# Side-chain changes in a minibinder against an HD/PDEase domain

The target was an HD/PDEase domain-containing protein from Bacteroidota. The site was a helical face running from about residue 75 to 106, together with neighboring loops and helices.

Target sequence: MYDQVFEELRVLVFDKLSKLDEHLTYHCKEHTTDVLTQSEQIAKREGVTDKHQLHLLKVAALYHDSGFLNTYKDHETYSCSLFLMDADRFGFSKEDKEQITSLIMATKIPQQPHNLLEQIICDADLDYLGRDDFYKIGETLRKEFLHYSIVNSDEEWETLQIKFLQNHHYHTISSQQLREPIKHQYLLQLG

Starting 64-residue binder: FIFFSDDDDDDDIDFGDIDPDNLTENLKQFVEILKKFAGLSDEFVKRLAERALASYKNDIYFIF

Co-folded model of the target and the binder:
Amino acid sequence: MYDQVFEELRVLVFDKLSKLDEHLTYHCKEHTTDVLTQSEQIAKREGVTDKHQLHLLKVAALYHDSGFLNTYKDHETYSCSLFLMDADRFGFSKEDKEQITSLIMATKIPQQPHNLLEQIICDADLDYLGRDDFYKIGETLRKEFLHYSIVNSDEEWETLQIKFLQNHHYHTISSQQLREPIKHQYLLQLG
Amino acid sequence: FIFFSDDDDDDDIDFGDIDPDNLTENLKQFVEILKKFAGLSDEFVKRLAERALASYKNDIYFIF
């Protein structure tokens, strides 16, 4: 039941994500795939076994950046809206809608997760900061930020990246153990 | 203070000291959709909107 519903949603959402602006080089469907994969892996490491909770987490991860179809600023609110417009068609309860929209909103910076599932999606969203592909994925964000004038020079980008790494901390114990040491090495290389 | 409009307050949510002049149009539309479409509780809608506003003072929320 959950697997069939999720696959139908995945097809629906990825069709929409194929229409994202090509200049969203970071906030693209590959990022959504990464967050889906990492949400499941972090949930496993954290001992989350309840199939309903895992389903809610996956649906939130699937939708979490869909708001980029509509807006850069406050994209998380549009992501919630896009999920809610589909939700009744797929039989989500009132409680499911509340949990999924809370999970999506938890990804908004600065991240202030209220529970374990929110911690998991937050860590999944920024998992790359402590991975071997940090610079590769970071380059996609630099290009995007220059295109949308979030930063206006490489100096502004470098300053922003360093500040973000200094302030970011993984929330789950497993991501702290697995990802923080490597993230710290990148911060030292940049600073 | 009423979050949306001063001309129709029946379905407005009280967010305390939140100044509507500091809200983006996207945030206003979001709360309207929550009230109209989702069947969510008024209390949850309030907390979700407060969460969306928590980073409003900080431009770095554009990054991710």

Positions up to 64 below belong to the binder, and all higher numbers to the target. Structures and shifts in binding were computed, and none was checked experimentally. Each design was compared with the parent sequence, the best obtained up to that point.

## T24V

T24V, in the binder's first helix, left predicted affinity essentially unchanged. Valine lost threonine's hydrogen bond to target D74, but binder N26 formed one instead, perhaps compensating. The parent sequence was retained.

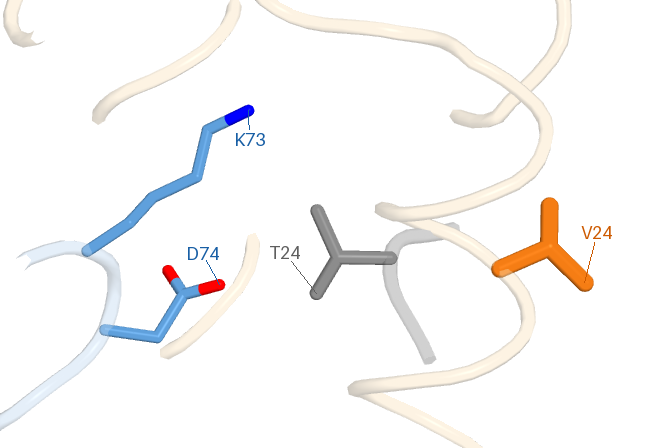
T24V near target K73 and D74, with the old side chain gray, the new one orange and target residues blue. Only one of the repeated predictions is pictured each time, with dashes for its possible hydrogen bonds; some don't hold up in repeat predictions, and the text doesn't count them.

## F30Q and F44T

Together, F30Q and F44T were predicted to destabilize the complex. F30 in the first helix had rested against T77, C80 and M105, and F44 in the second against E98 and S102. No reliable pose emerged, plausibly because smaller polar groups could not replace the rings.

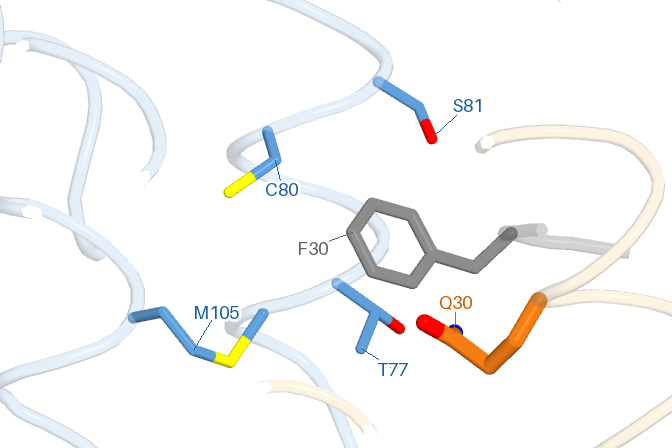
F30Q overlaid on the parent pose, with target T77, C80, S81 and M105.

## Q29R

The Q29R design was about level with the parent sequence by the score and was not kept. Both side chains only grazed Y78 from the first helix, so the added charge apparently found little use.

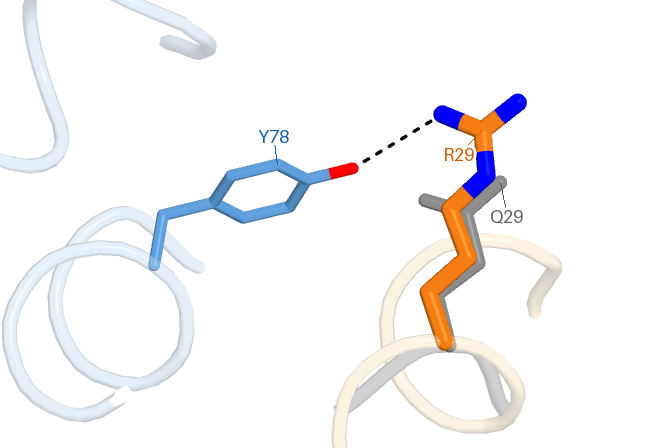
Q29R beside target Y78.

## I33L and S41Y

Predicted affinity fell with I33L and S41Y, and the binder could not be placed reliably. I33 in the first helix had touched S81, while S41 in the following loop had hydrogen-bonded to E98. Altered branching or tyrosine's bulk could have been responsible.

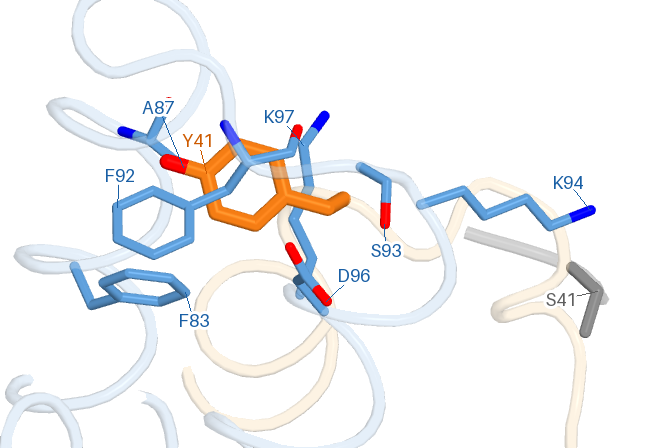
S41Y overlaid on the parent pose, near target F83, K94 and K97.

## R51Y and S55Q

Combining R51Y and S55Q in the second helix gave an inferior design by the score, with an uncertain pose. R51 had formed a salt bridge with E118 and hydrogen bonds to S102 and the Q112 backbone, a network tyrosine could hardly reproduce. Lengthening S55, which lay against K108, may also have contributed.

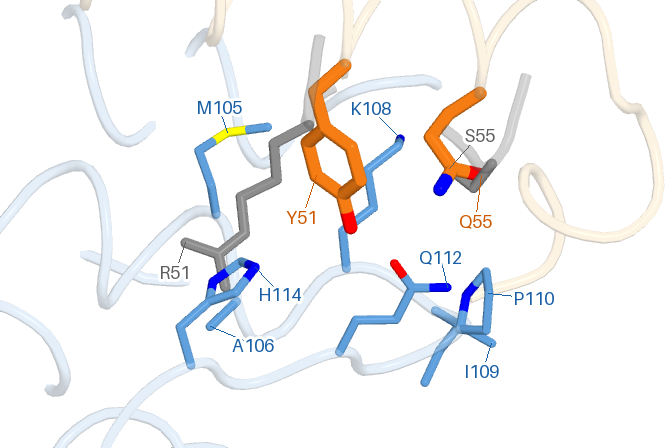
R51Y and S55Q near target M105, K108, Q112 and H114.

## A52I

A52I was predicted to stabilize the complex greatly and was carried forward. Both residues contacted M105 from the second helix, but the larger, branched isoleucine probably filled the space beside this hydrophobic side chain more completely. Nearby, F44 took over a contact with T101 from L48.

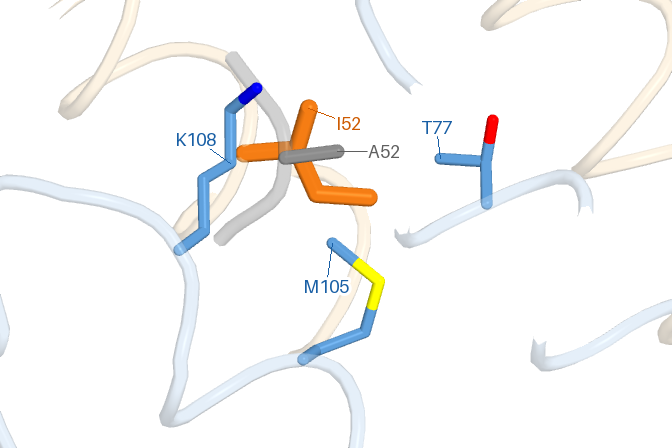
A52I with target T77, M105 and K108.

## I60Y

Predicted affinity held steady with I60Y in the third helix. Isoleucine had only brushed L160 and N167, whereas tyrosine lay against K163 and hydrogen-bonded to N167. These contacts brought no clear benefit, and the parent sequence stood.

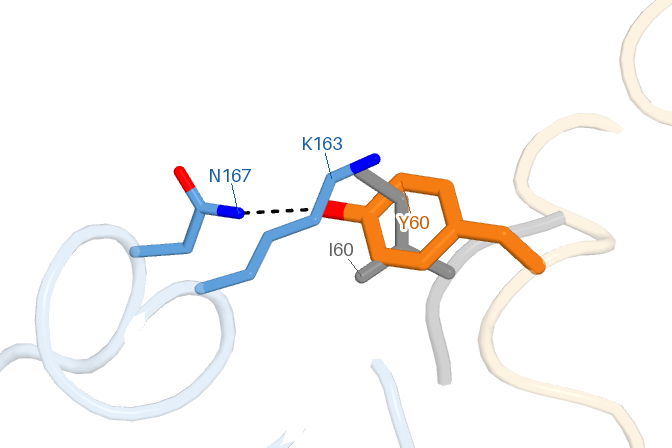
I60Y with target K163 and N167.

## A38N

With A38N, predicted affinity fell sharply. Alanine, at the end of the first helix, had nestled against L84 and made a backbone hydrogen bond to K97. No dependable pose remained, suggesting that this spot suited a larger, polar residue poorly.

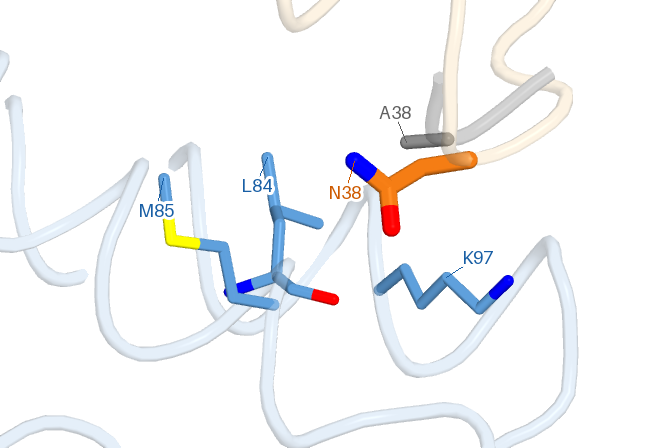
A38N with target L84, M85 and K97.

## N26D

N26D was far inferior by the score. Asparagine had lain at the fringe of D74 and Y78, while aspartate kept no stable contact. The binder shifted and F30 lost M105, possibly because acidic D74 repelled the new negative charge.

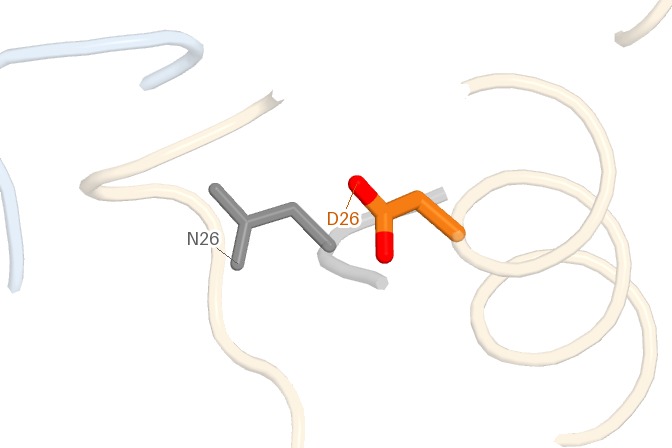
N26D, with the old binder overlaid on the new pose and no target residue close enough to draw.

## F44Y and Y61V

The pair F44Y and Y61V was predicted to destabilize the complex severely, leaving the pose unresolved. The first change added a hydroxyl to a ring seated on E98, T101 and S102. The second removed a third-helix ring that had contacted I109, P110 and F164 and hydrogen-bonded to N167. Either could have been costly.

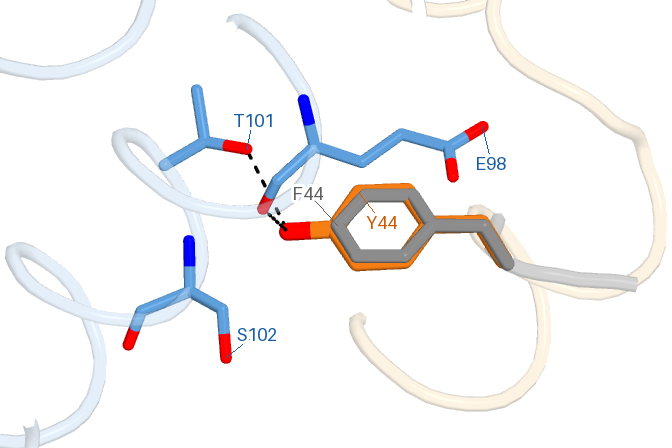
F44Y with target E98, T101 and S102.

## N26D and N58A

Predicted affinity fell steeply when N26D was paired with N58A. Loop position 58 still touched P110, while D26 only skimmed K73. The binder again moved and F30 again lost M105, pointing to aspartate as the likely cause.

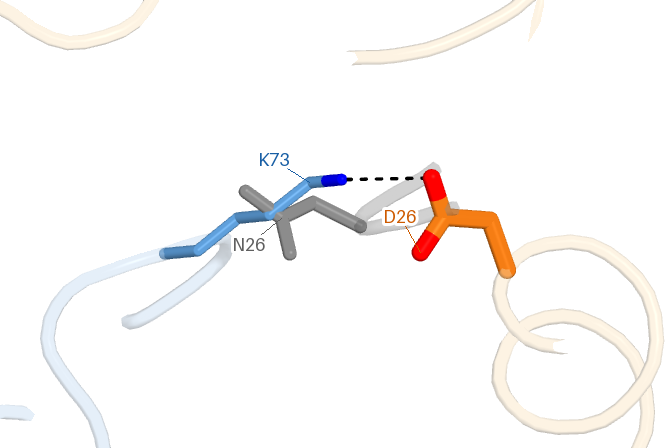
N26D near target K73, with the old binder overlaid on the new pose.

## F44W and R51S

The design carrying F44W and R51S was markedly inferior by the score and had no trustworthy pose. Tryptophan may have crowded the surface around T101, and short, neutral serine could not replace arginine's salt bridge to E118. Their effects could not be separated.

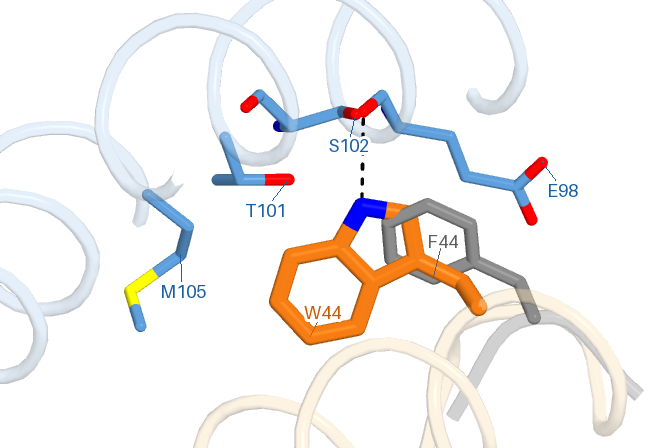
F44W with target E98, T101, S102 and M105.

## F4L and L40F

F4L with L40F caused a large fall in predicted affinity. Loop position 4 had no lasting target contact in either form. In the loop after the first helix, F40 added L84 to leucine's contacts with K97 and E98, but hydrogen bonds from A38 to K97 and S41 to E98 disappeared.

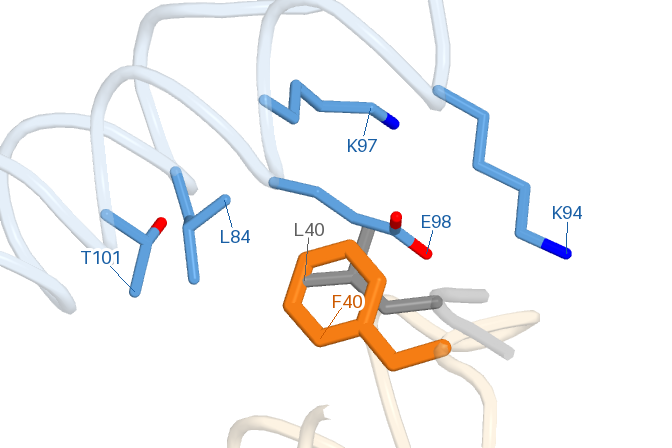
L40F with target L84, K94, K97, E98 and T101.

## L40F and L48Q

Predicted affinity rose with L40F and L48Q, and both entered the parent sequence. F40 spread across K94, K97, E98 and T101, where a ring could lie along the lysines' hydrocarbon stems. In the second helix, Q48 only grazed S102 and M105, loosening leucine's contact with M105.

The A38 and S41 hydrogen bonds vanished here too, so their loss alone did not explain the preceding result. This time the G39 backbone bonded to K94 and F37 reached L84. The effect of L40F apparently depended on its accompanying change.

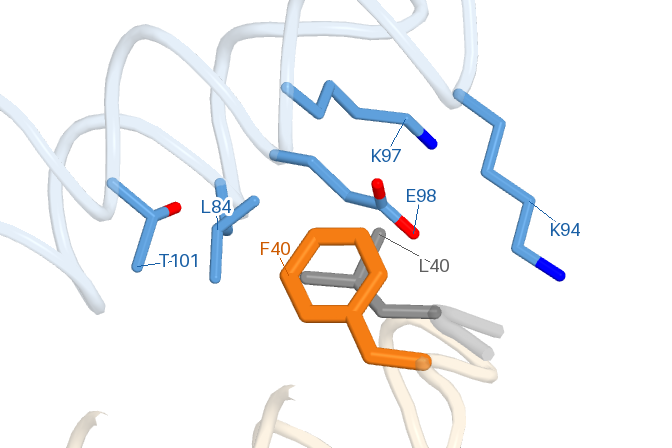
L40F among target L84, K94, K97, E98 and T101.

## L23F and Q48L

L23F and Q48L were predicted to destabilize the complex strongly. First-helix position 23 stayed clear of the target. Leucine at 48 regained M105, but F30 lost it, and F37 and A38 lost M85 and L84, respectively. Either change might have disturbed the seating of the first helix.

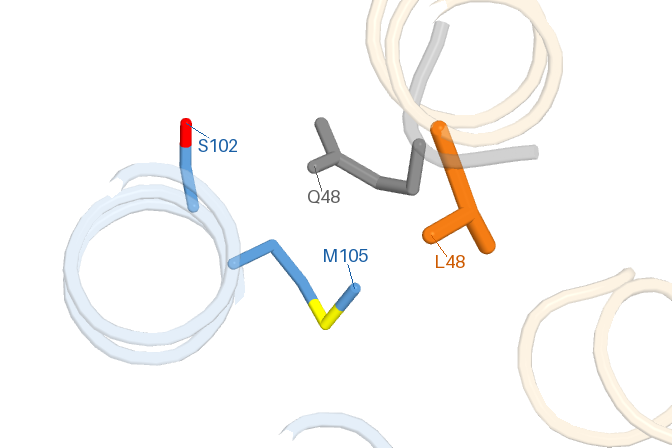
Q48L with target S102 and M105.

## I33V and R51K

By the score, I33V with R51K made little difference, and neither was kept. Position 33 remained marginal to S81 and L84. Lysine retained M105 but lost arginine's hydrogen bonds and E118 salt bridge. That network thus seemed dispensable here, perhaps because a long, positive side chain sufficed.

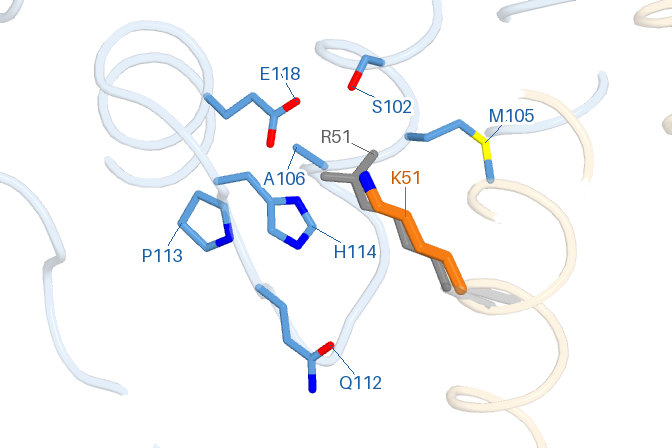
R51K near target S102, M105, H114 and E118.

## I60Y and F62K

Joining I60Y and F62K in the third helix produced a superior design by the score, which became the parent sequence. Y60 added L160 and N167 to isoleucine's contacts with K163 and F164. Phenylalanine at 62 had scarcely reached I150, whereas K62 made a backbone hydrogen bond to K73. Since I60Y alone had been neutral in an earlier parent, the gain may have required F62K or the intervening changes.

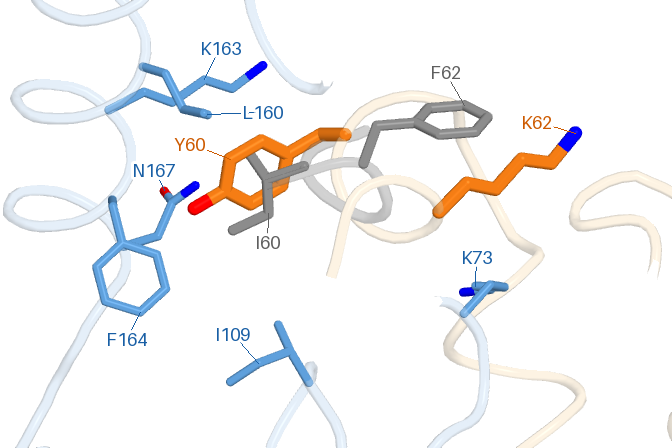
I60Y and F62K near target K73, L160, K163, F164 and N167.

## I18Y and N22E

Predicted affinity fell substantially with I18Y and N22E, at loop positions that had lacked stable target contacts. Y18 still made none, while E22 formed a salt bridge with K73. The binder shifted, however, separating F30 from C80, A38 from L84 and F40 from K94. The new charge pair may have come at the expense of this packing.

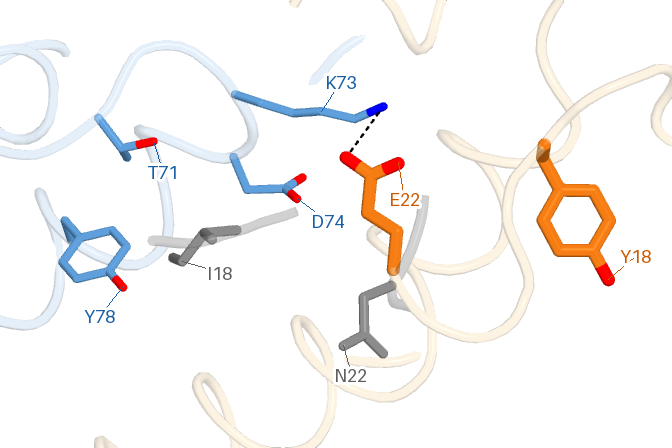
N22E and I18Y near target T71, K73, D74 and Y78.

## What the predictions favored

The best design combined A52I, L40F, L48Q, I60Y and F62K. It was far superior to the start by the score, with a confidently modelled interface.

Final sequence: FIFFSDDDDDDDIDFGDIDPDNLTENLKQFVEILKKFAGFSDEFVKRQAERILASYKNDYYKIF

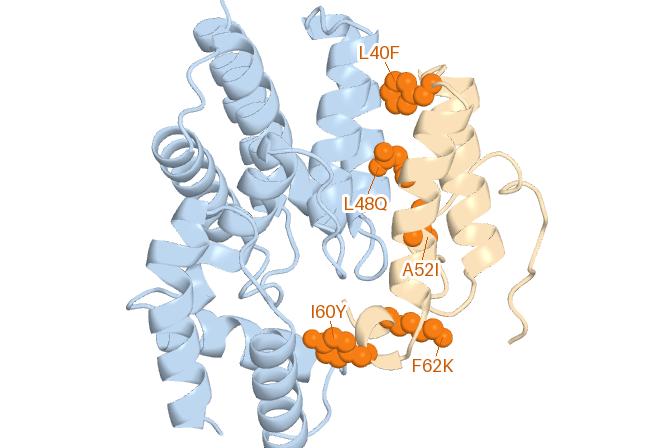
The final complex, with the target pale blue, the binder pale orange and changed side chains as orange spheres.

The predictions favored hydrophobic coverage of the target's helical face: isoleucine at binder position 52 against M105, small alanine at 38 against L84, and phenylalanines at 30, 37 and 44. The clearest evidence concerned 52 and 38, since 30 and 44 were changed only in pairs and 37 was never varied.

F40 along K94 and K97 was favored together with polar Q48, and Y60 near F164 together with K62. Position 51, near E118, accepted arginine or lysine, while 24 and 29 tolerated the changes tried.

The predictions argued against aspartate at 26 near target D74, asparagine at 38, and combinations that replaced F44 or removed the positive charge at 51. They also disfavored new peripheral contacts that came with displacement of the first helix from its packing.